Client: The target is an acyl carrier protein from Nocardiopsaceae: MAEPLKMEEMVEIISTCAGVDTDPVTAATHTFEELGVDSLAVMGMVTEIEHRTGRRLAEGADSSPGPTDLLDLVNGTITKEA

The starting minibinder is: SPAREELLRLAGRAPEAWEAIARSPELLKVFARVFRRRMGGGASTLEEQRRLLRAERRRINRALEGDPEEARRLLREFLEIAEEVARMQ

Consultant: All structures and binding outcomes here are computed predictions, with no measurements behind them.

Client: For the first trial, is the binder replacement E5M enhancing, neutral, or detrimental to affinity?

Consultant: Neutral, by prediction. Glu5, on the binder's first helix, forms a salt bridge with target Arg56, and Met5 rests against that arginine instead. Nonpolar contact appears to be worth about as much as the charge pair. The starting design remains the parent, meaning the best design so far, on which the next trial builds.

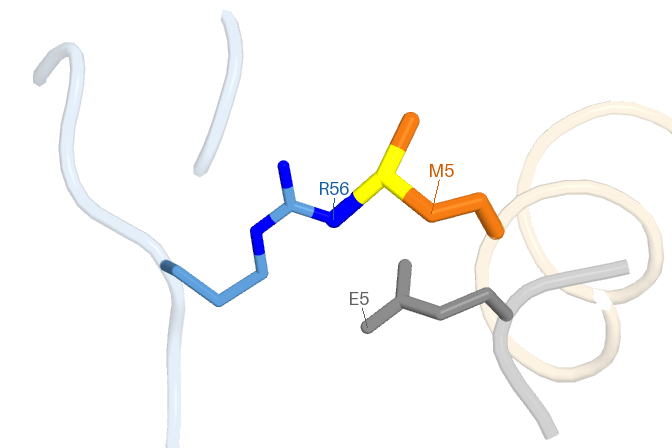
E5M beside target Arg56, with the old side chain in gray, the new one in orange and target residues in blue. Dashes in these pictures mark polar contacts in a single prediction; a bond that most other predictions lack is treated as absent in the text.

Client: How would you tag the P15A variant: better, worse, or tie?

Consultant: Better, as modelled. Pro15 in the first helix only grazes target Cys17 and Leu40, whereas Ala15 settles against Leu40. Alanine also supplies the backbone hydrogen bond donor that proline lacks, so both packing and helix stability may contribute. P15A is carried forward.

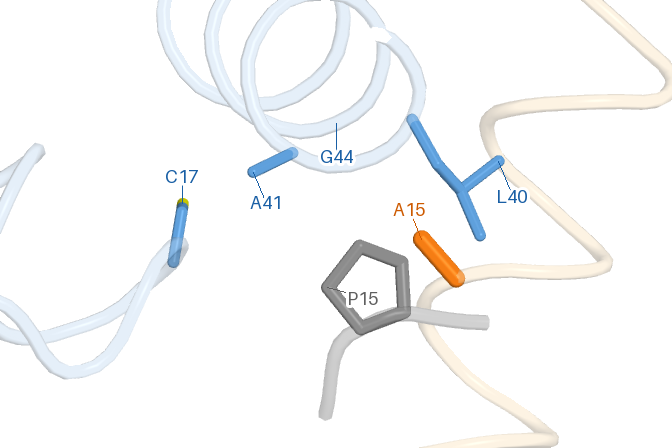
P15A with target Cys17, Leu40, Ala41 and Gly44.

Client: Relative to the parent, is R4N/L8H/E19S a tighter or a looser binder?

Consultant: Far looser, the prediction says, so it is dropped. Binder Arg4 has a salt bridge to target Asp62, which Asn4 loses. Binder Leu8 lies against target Met43 and Val46; His8 keeps Met43 and hydrogen bonds to Thr47 and Asp62. Binder Ser19 bonds to the backbone of target Thr16. The new polar contacts seemingly cannot repay the lost charge pair and hydrophobic fit, though no replacement can be singled out.

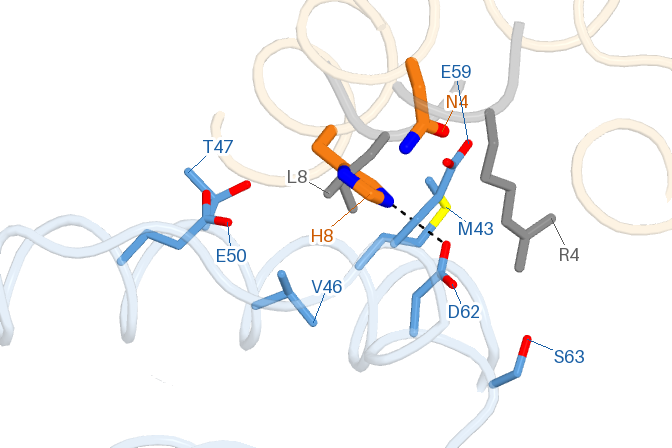
L8H and R4N with target Met43, Val46, Thr47, Glu59 and Asp62.

Client: Is L7K likely to be harmful to binding?

Consultant: No, it is predicted to be neutral. Leu7 in the first helix leans on target Met43, and so does Lys7, presumably through the hydrocarbon part of its side chain. The parent keeps leucine.

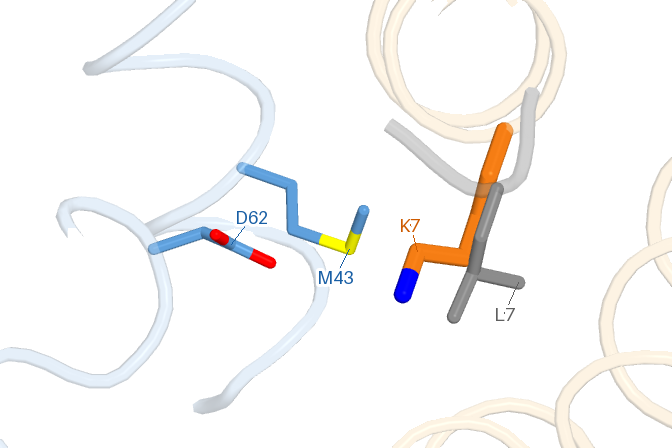
L7K with target Met43 and Asp62.

Client: What happens to binding if we go with E5R?

Consultant: It is predicted to improve. Binder Arg5 trades the salt bridge with target Arg56 for one with target Glu50, while lying against Arg56 despite their like charges. Methionine also touches Arg56 and brings no gain, so the Glu50 pairing is the likely benefit. E5R joins the parent.

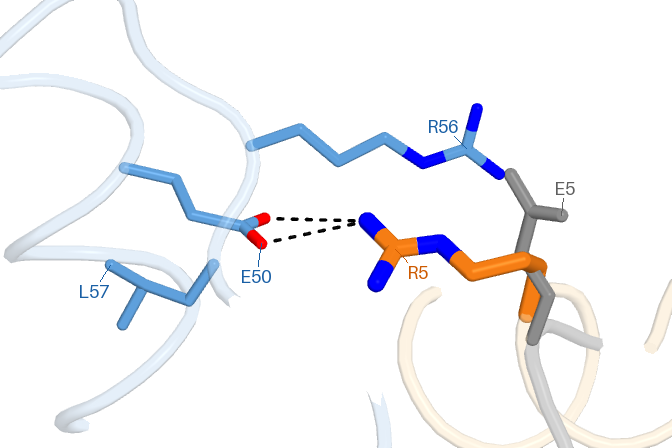
E5R with target Glu50, Arg56 and Leu57.

Client: How would you classify S1F/L7Y/E19F: enhancing, neutral, or detrimental?

Consultant: Strongly detrimental in the model, and the parent stays. At the binder's tip, Phe1 loses serine's hydrogen bonding to target Glu59, and binder Tyr7 leaves target Met43. Binder Phe19 does spread over target Cys17, Ala18 and Gly19, but the third helix's contacts also change, with binder Arg57 coming off target Leu40. The bulky rings may together disturb how the binder sits.

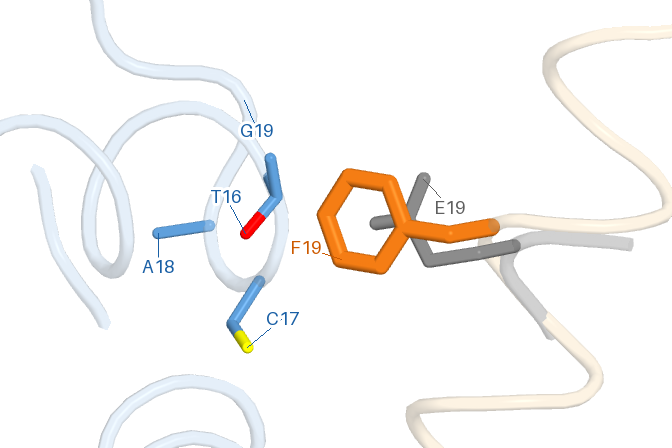
E19F with target Thr16, Cys17, Ala18 and Gly19.

Client: Better, worse, or tie for E16R/W18F/R50E?

Consultant: Better, by prediction, and all three are kept. None of the old residues has a lasting target contact. In the first helix, Arg16 now hydrogen bonds to target Thr47, and Phe18 meets target Leu40; the binder's own Glu50, in the third helix, stays out of contact. Arginine's reach and the smaller ring's fit could both help, though this trial cannot separate them. The gain comes despite a lost hydrogen bond between binder Glu65 and target Ser39.

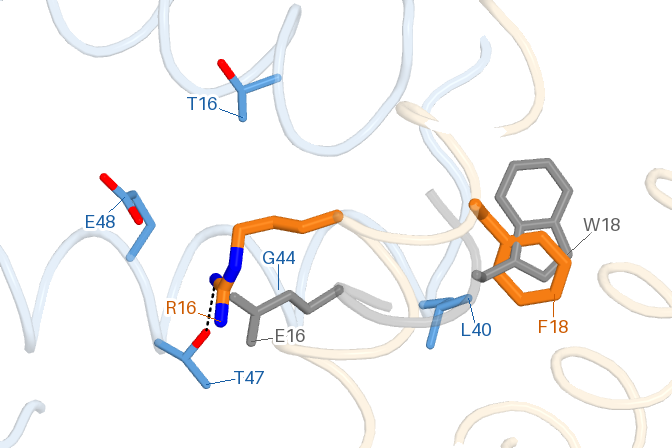
E16R and W18F with target Leu40, Gly44, Thr47 and Glu48.

Client: Does L64P bind more tightly or more loosely than the parent?

Consultant: More loosely, as computed. Leu64 in the third helix nestles against target Ser39, Leu40 and Met43, and Pro64 holds none of them. Losing that hydrophobic cover probably explains the result, and proline may also distort the helix. Leucine stays.

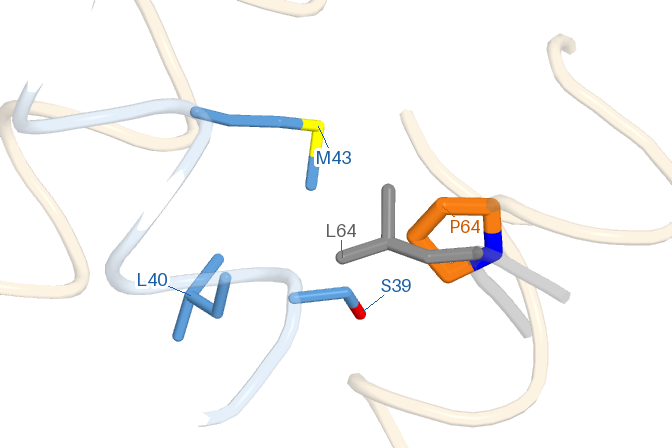
L64P with target Ser39, Leu40 and Met43.

Client: Is A20E/M39Q/Q49A likely to hurt binding?

Consultant: No, the predicted effect is neutral. These positions lie on the binder's first, second and third helices respectively, and none engages the target before or after. The parent is unchanged.

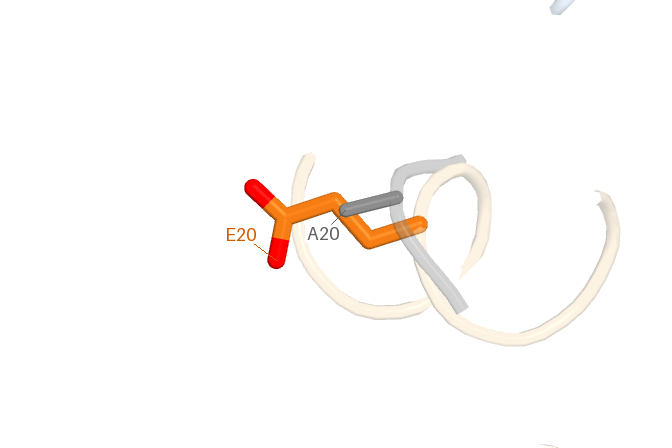
A20E, with no target residue near enough to draw.

Client: What happens to binding with R33E?

Consultant: It is expected to stay about the same. Neither side chain at this second-helix position holds on to the target. Elsewhere, binder Glu19 picks up contact with target Thr16, without evident benefit. The replacement is not kept.

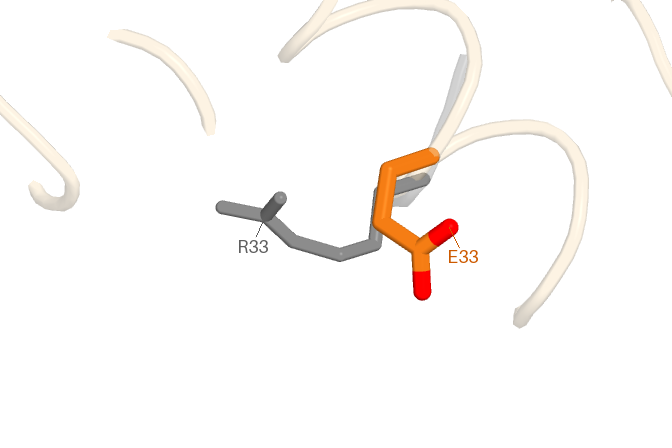
R33E, with no target residue within drawing range.

Client: Is the effect of R36E enhancing, neutral, or detrimental?

Consultant: Neutral in the prediction, so the parent stands. This charge reversal is also on the second helix and out of contact, suggesting that charge there matters little to the target.

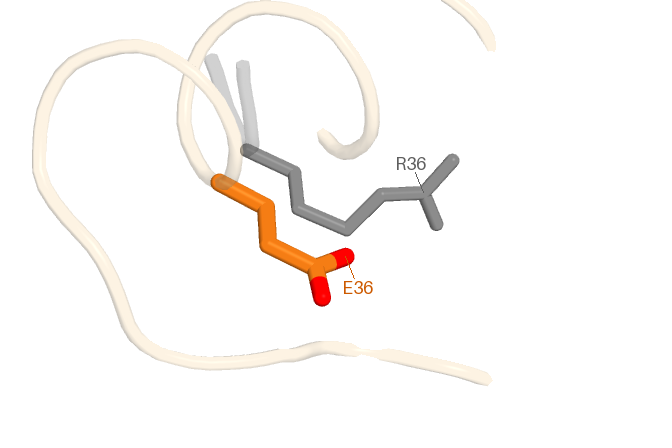
R36E, with no target residue close enough to show.

Client: Which tag fits R5E/F18W/M39Q: better, worse, or tie?

Consultant: Worse, as modelled. Binder Glu5 returns to target Arg56 at the cost of the bridge to target Glu50, and binder Trp18 loses phenylalanine's contact with target Leu40. Binder Gln39 makes no contact and belongs to an earlier neutral trial, so the two reversions are the likelier cause. The parent keeps Arg5 and Phe18.

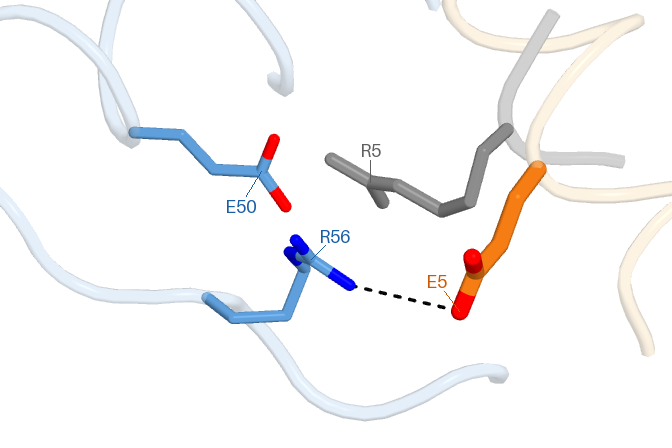
R5E with target Glu50 and Arg56.

Client: Compared with the parent, is R4E/L7H/R23K tighter or looser?

Consultant: Looser, by prediction, and it is set aside. Binder Glu4 gives up the salt bridge with target Asp62 and puts a negative charge near target Glu59. Binder Lys23 loses arginine's hydrogen bond to the backbone of target Ser15, while binder His7 still touches target Met43. Charge repulsion and the lost polar contacts are all plausible causes.

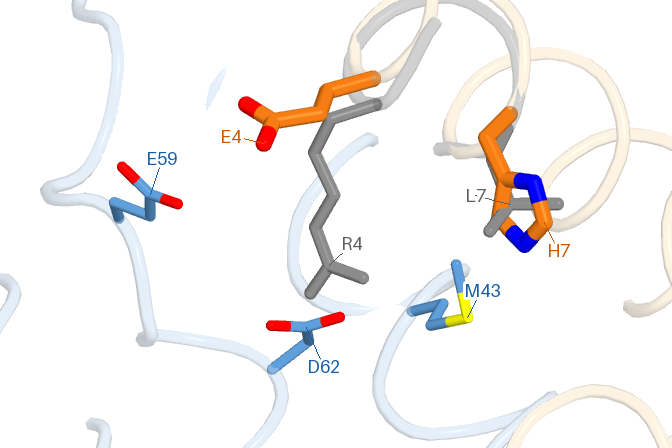
R4E and L7H with target Met43, Glu59 and Asp62.

Client: Is R16N likely to be harmful?

Consultant: Yes, it is predicted to harm binding. Binder Arg16 hydrogen bonds to target Thr47, whereas Asn16 finds no lasting partner. Asparagine can donate hydrogen bonds too, so it probably lacks the reach, or the positive charge that suits nearby target Glu48. This lone replacement supports a role for Arg16 itself, which stays.

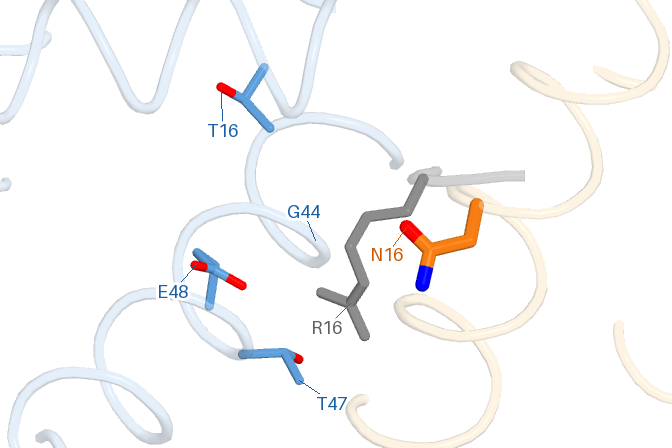
R16N with target Thr16, Gly44, Thr47 and Glu48.

Client: What happens if we go with R16S/R57F/N61Y?

Consultant: Predicted binding gets much weaker. The variant cannot be placed reliably on the target, so its contacts are unknown. In the parent, Arg57 forms a salt bridge with target Asp38, and Asn61 hydrogen bonds to that aspartate and the backbone of target Ser39 and Leu40. Aromatic rings probably cannot reproduce this third-helix network, but binder Arg16 is removed too, so the blame cannot be divided. The parent is retained.

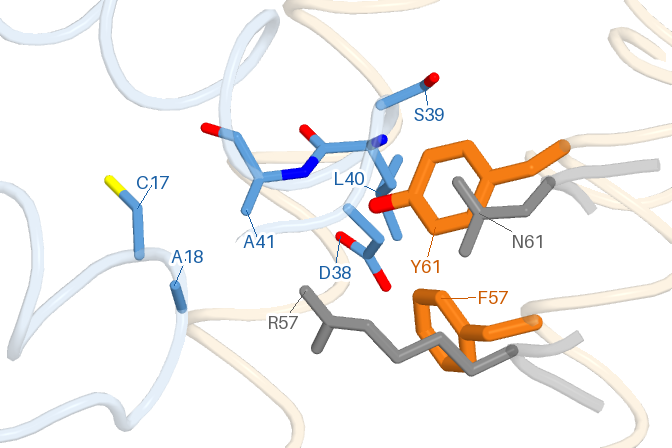
N61Y and R57F, overlaid on the parent's pose, with target Asp38, Ser39 and Leu40.

Client: Would you class L8I/R23K/L64R as enhancing, neutral, or detrimental?

Consultant: Highly detrimental, as computed, so none is kept. Binder Ile8 holds target Met43 but loses Thr47, and binder Lys23 again lets go of target Ser15. Binder Arg64 gains a salt bridge to target Asp62 and a hydrogen bond to Ser39, yet uncovers target Leu40, while binder Asn61 loses its bond to the Ser39 backbone. A charge may be a poor substitute for leucine here, though the other replacements could share the cost.

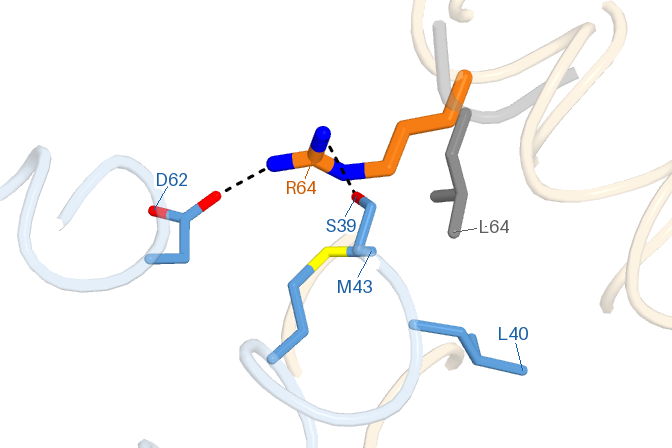
L64R with target Ser39, Leu40, Met43 and Asp62.

Client: Is R4K better, worse, or a tie?

Consultant: A predicted tie. Binder Lys4 preserves the salt bridge to target Asp62 and also rests on target Glu59. Both variants that remove this positive charge fare poorly, albeit alongside other replacements, so charge may matter more than which residue supplies it. The parent keeps Arg4.

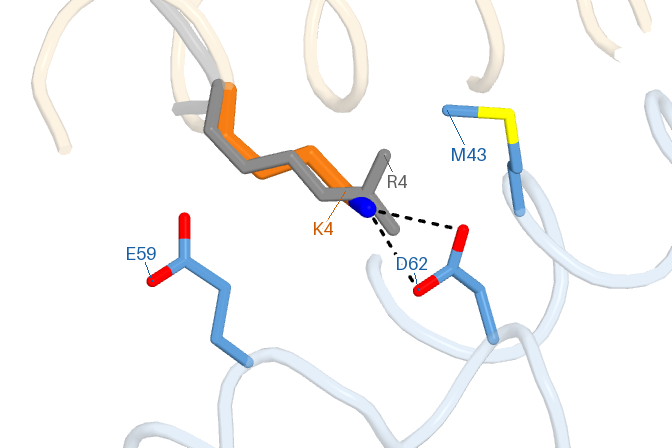
R4K with target Met43, Glu59 and Asp62.

Client: Is G12H/A20E/V30I a tighter or a looser binder than the parent?

Consultant: Tighter, by prediction, and all three are carried forward. Gly12 in the first helix only brushes target Gly44 and Thr47. His12 fits against both and against target Glu48, with which it also hydrogen bonds. Binder Glu20 and Ile30 make no contact, while binder Ala15 gains contact with target Cys17. Histidine filling the space that glycine leaves is the likeliest explanation, though no trial isolates it.

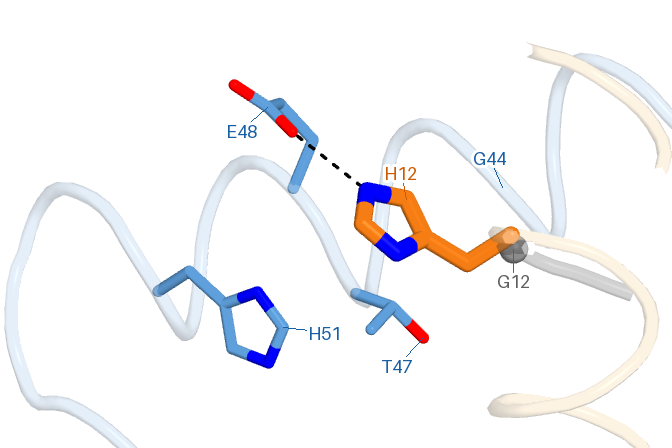
G12H with target Gly44, Thr47, Glu48 and His51.

Client: Which design is best overall?

Consultant: The one combining E5R/G12H/P15A/E16R/W18F/A20E/V30I/R50E, which has a confidently modelled interface and is predicted to bind far better than the start: SPARRELLRLAHRAARAFEEIARSPELLKIFARVFRRRMGGGASTLEEQERLLRAERRRINRALEGDPEEARRLLREFLEIAEEVARMQ

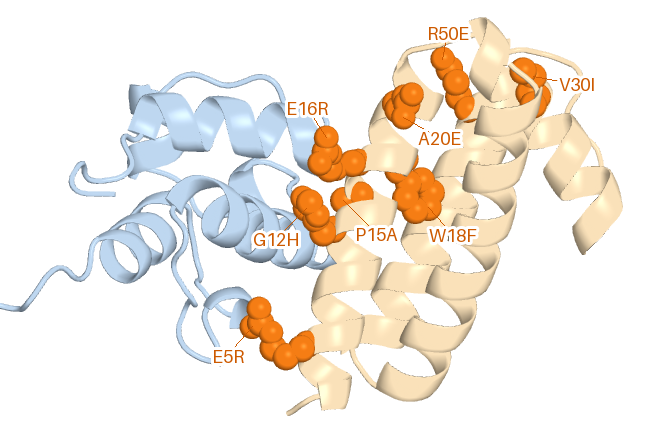
The whole final complex, with the target in pale blue, the binder in pale orange and side chains that differ from the start as orange spheres.

Client: What does this target want from a binder?

Consultant: The predictions favor nonpolar cover for target Leu40 and Met43, supplied by the binder's first and third helices through Leu7, Leu8, Ala11, Phe18 and Leu64. Binder position 7 also accepts lysine, and position 15 does better with alanine than proline.

Around that patch, they favor positive side chains facing the target's acids. In the final model, binder Arg4 pairs with target Asp62, and likewise Arg5 with Glu50, Arg16 with Glu48, and Arg57 with Asp38. Hydrogen bonds complete the interface, from binder Asn61 to target Asp38 and the adjoining backbone, from binder His12 to target Glu48, and from binder Arg23 to target Ser15.

They argue against proline in the contacting helices and a short side chain at binder position 16. Less certainly, since the evidence comes from combined replacements, they disfavor losing the positive charge at 4, replacing Leu8 or Arg23, putting a charge at 64, or placing aromatic rings at 57 and 61. Reversing charges on the second helix, away from the target, brings no predicted gain.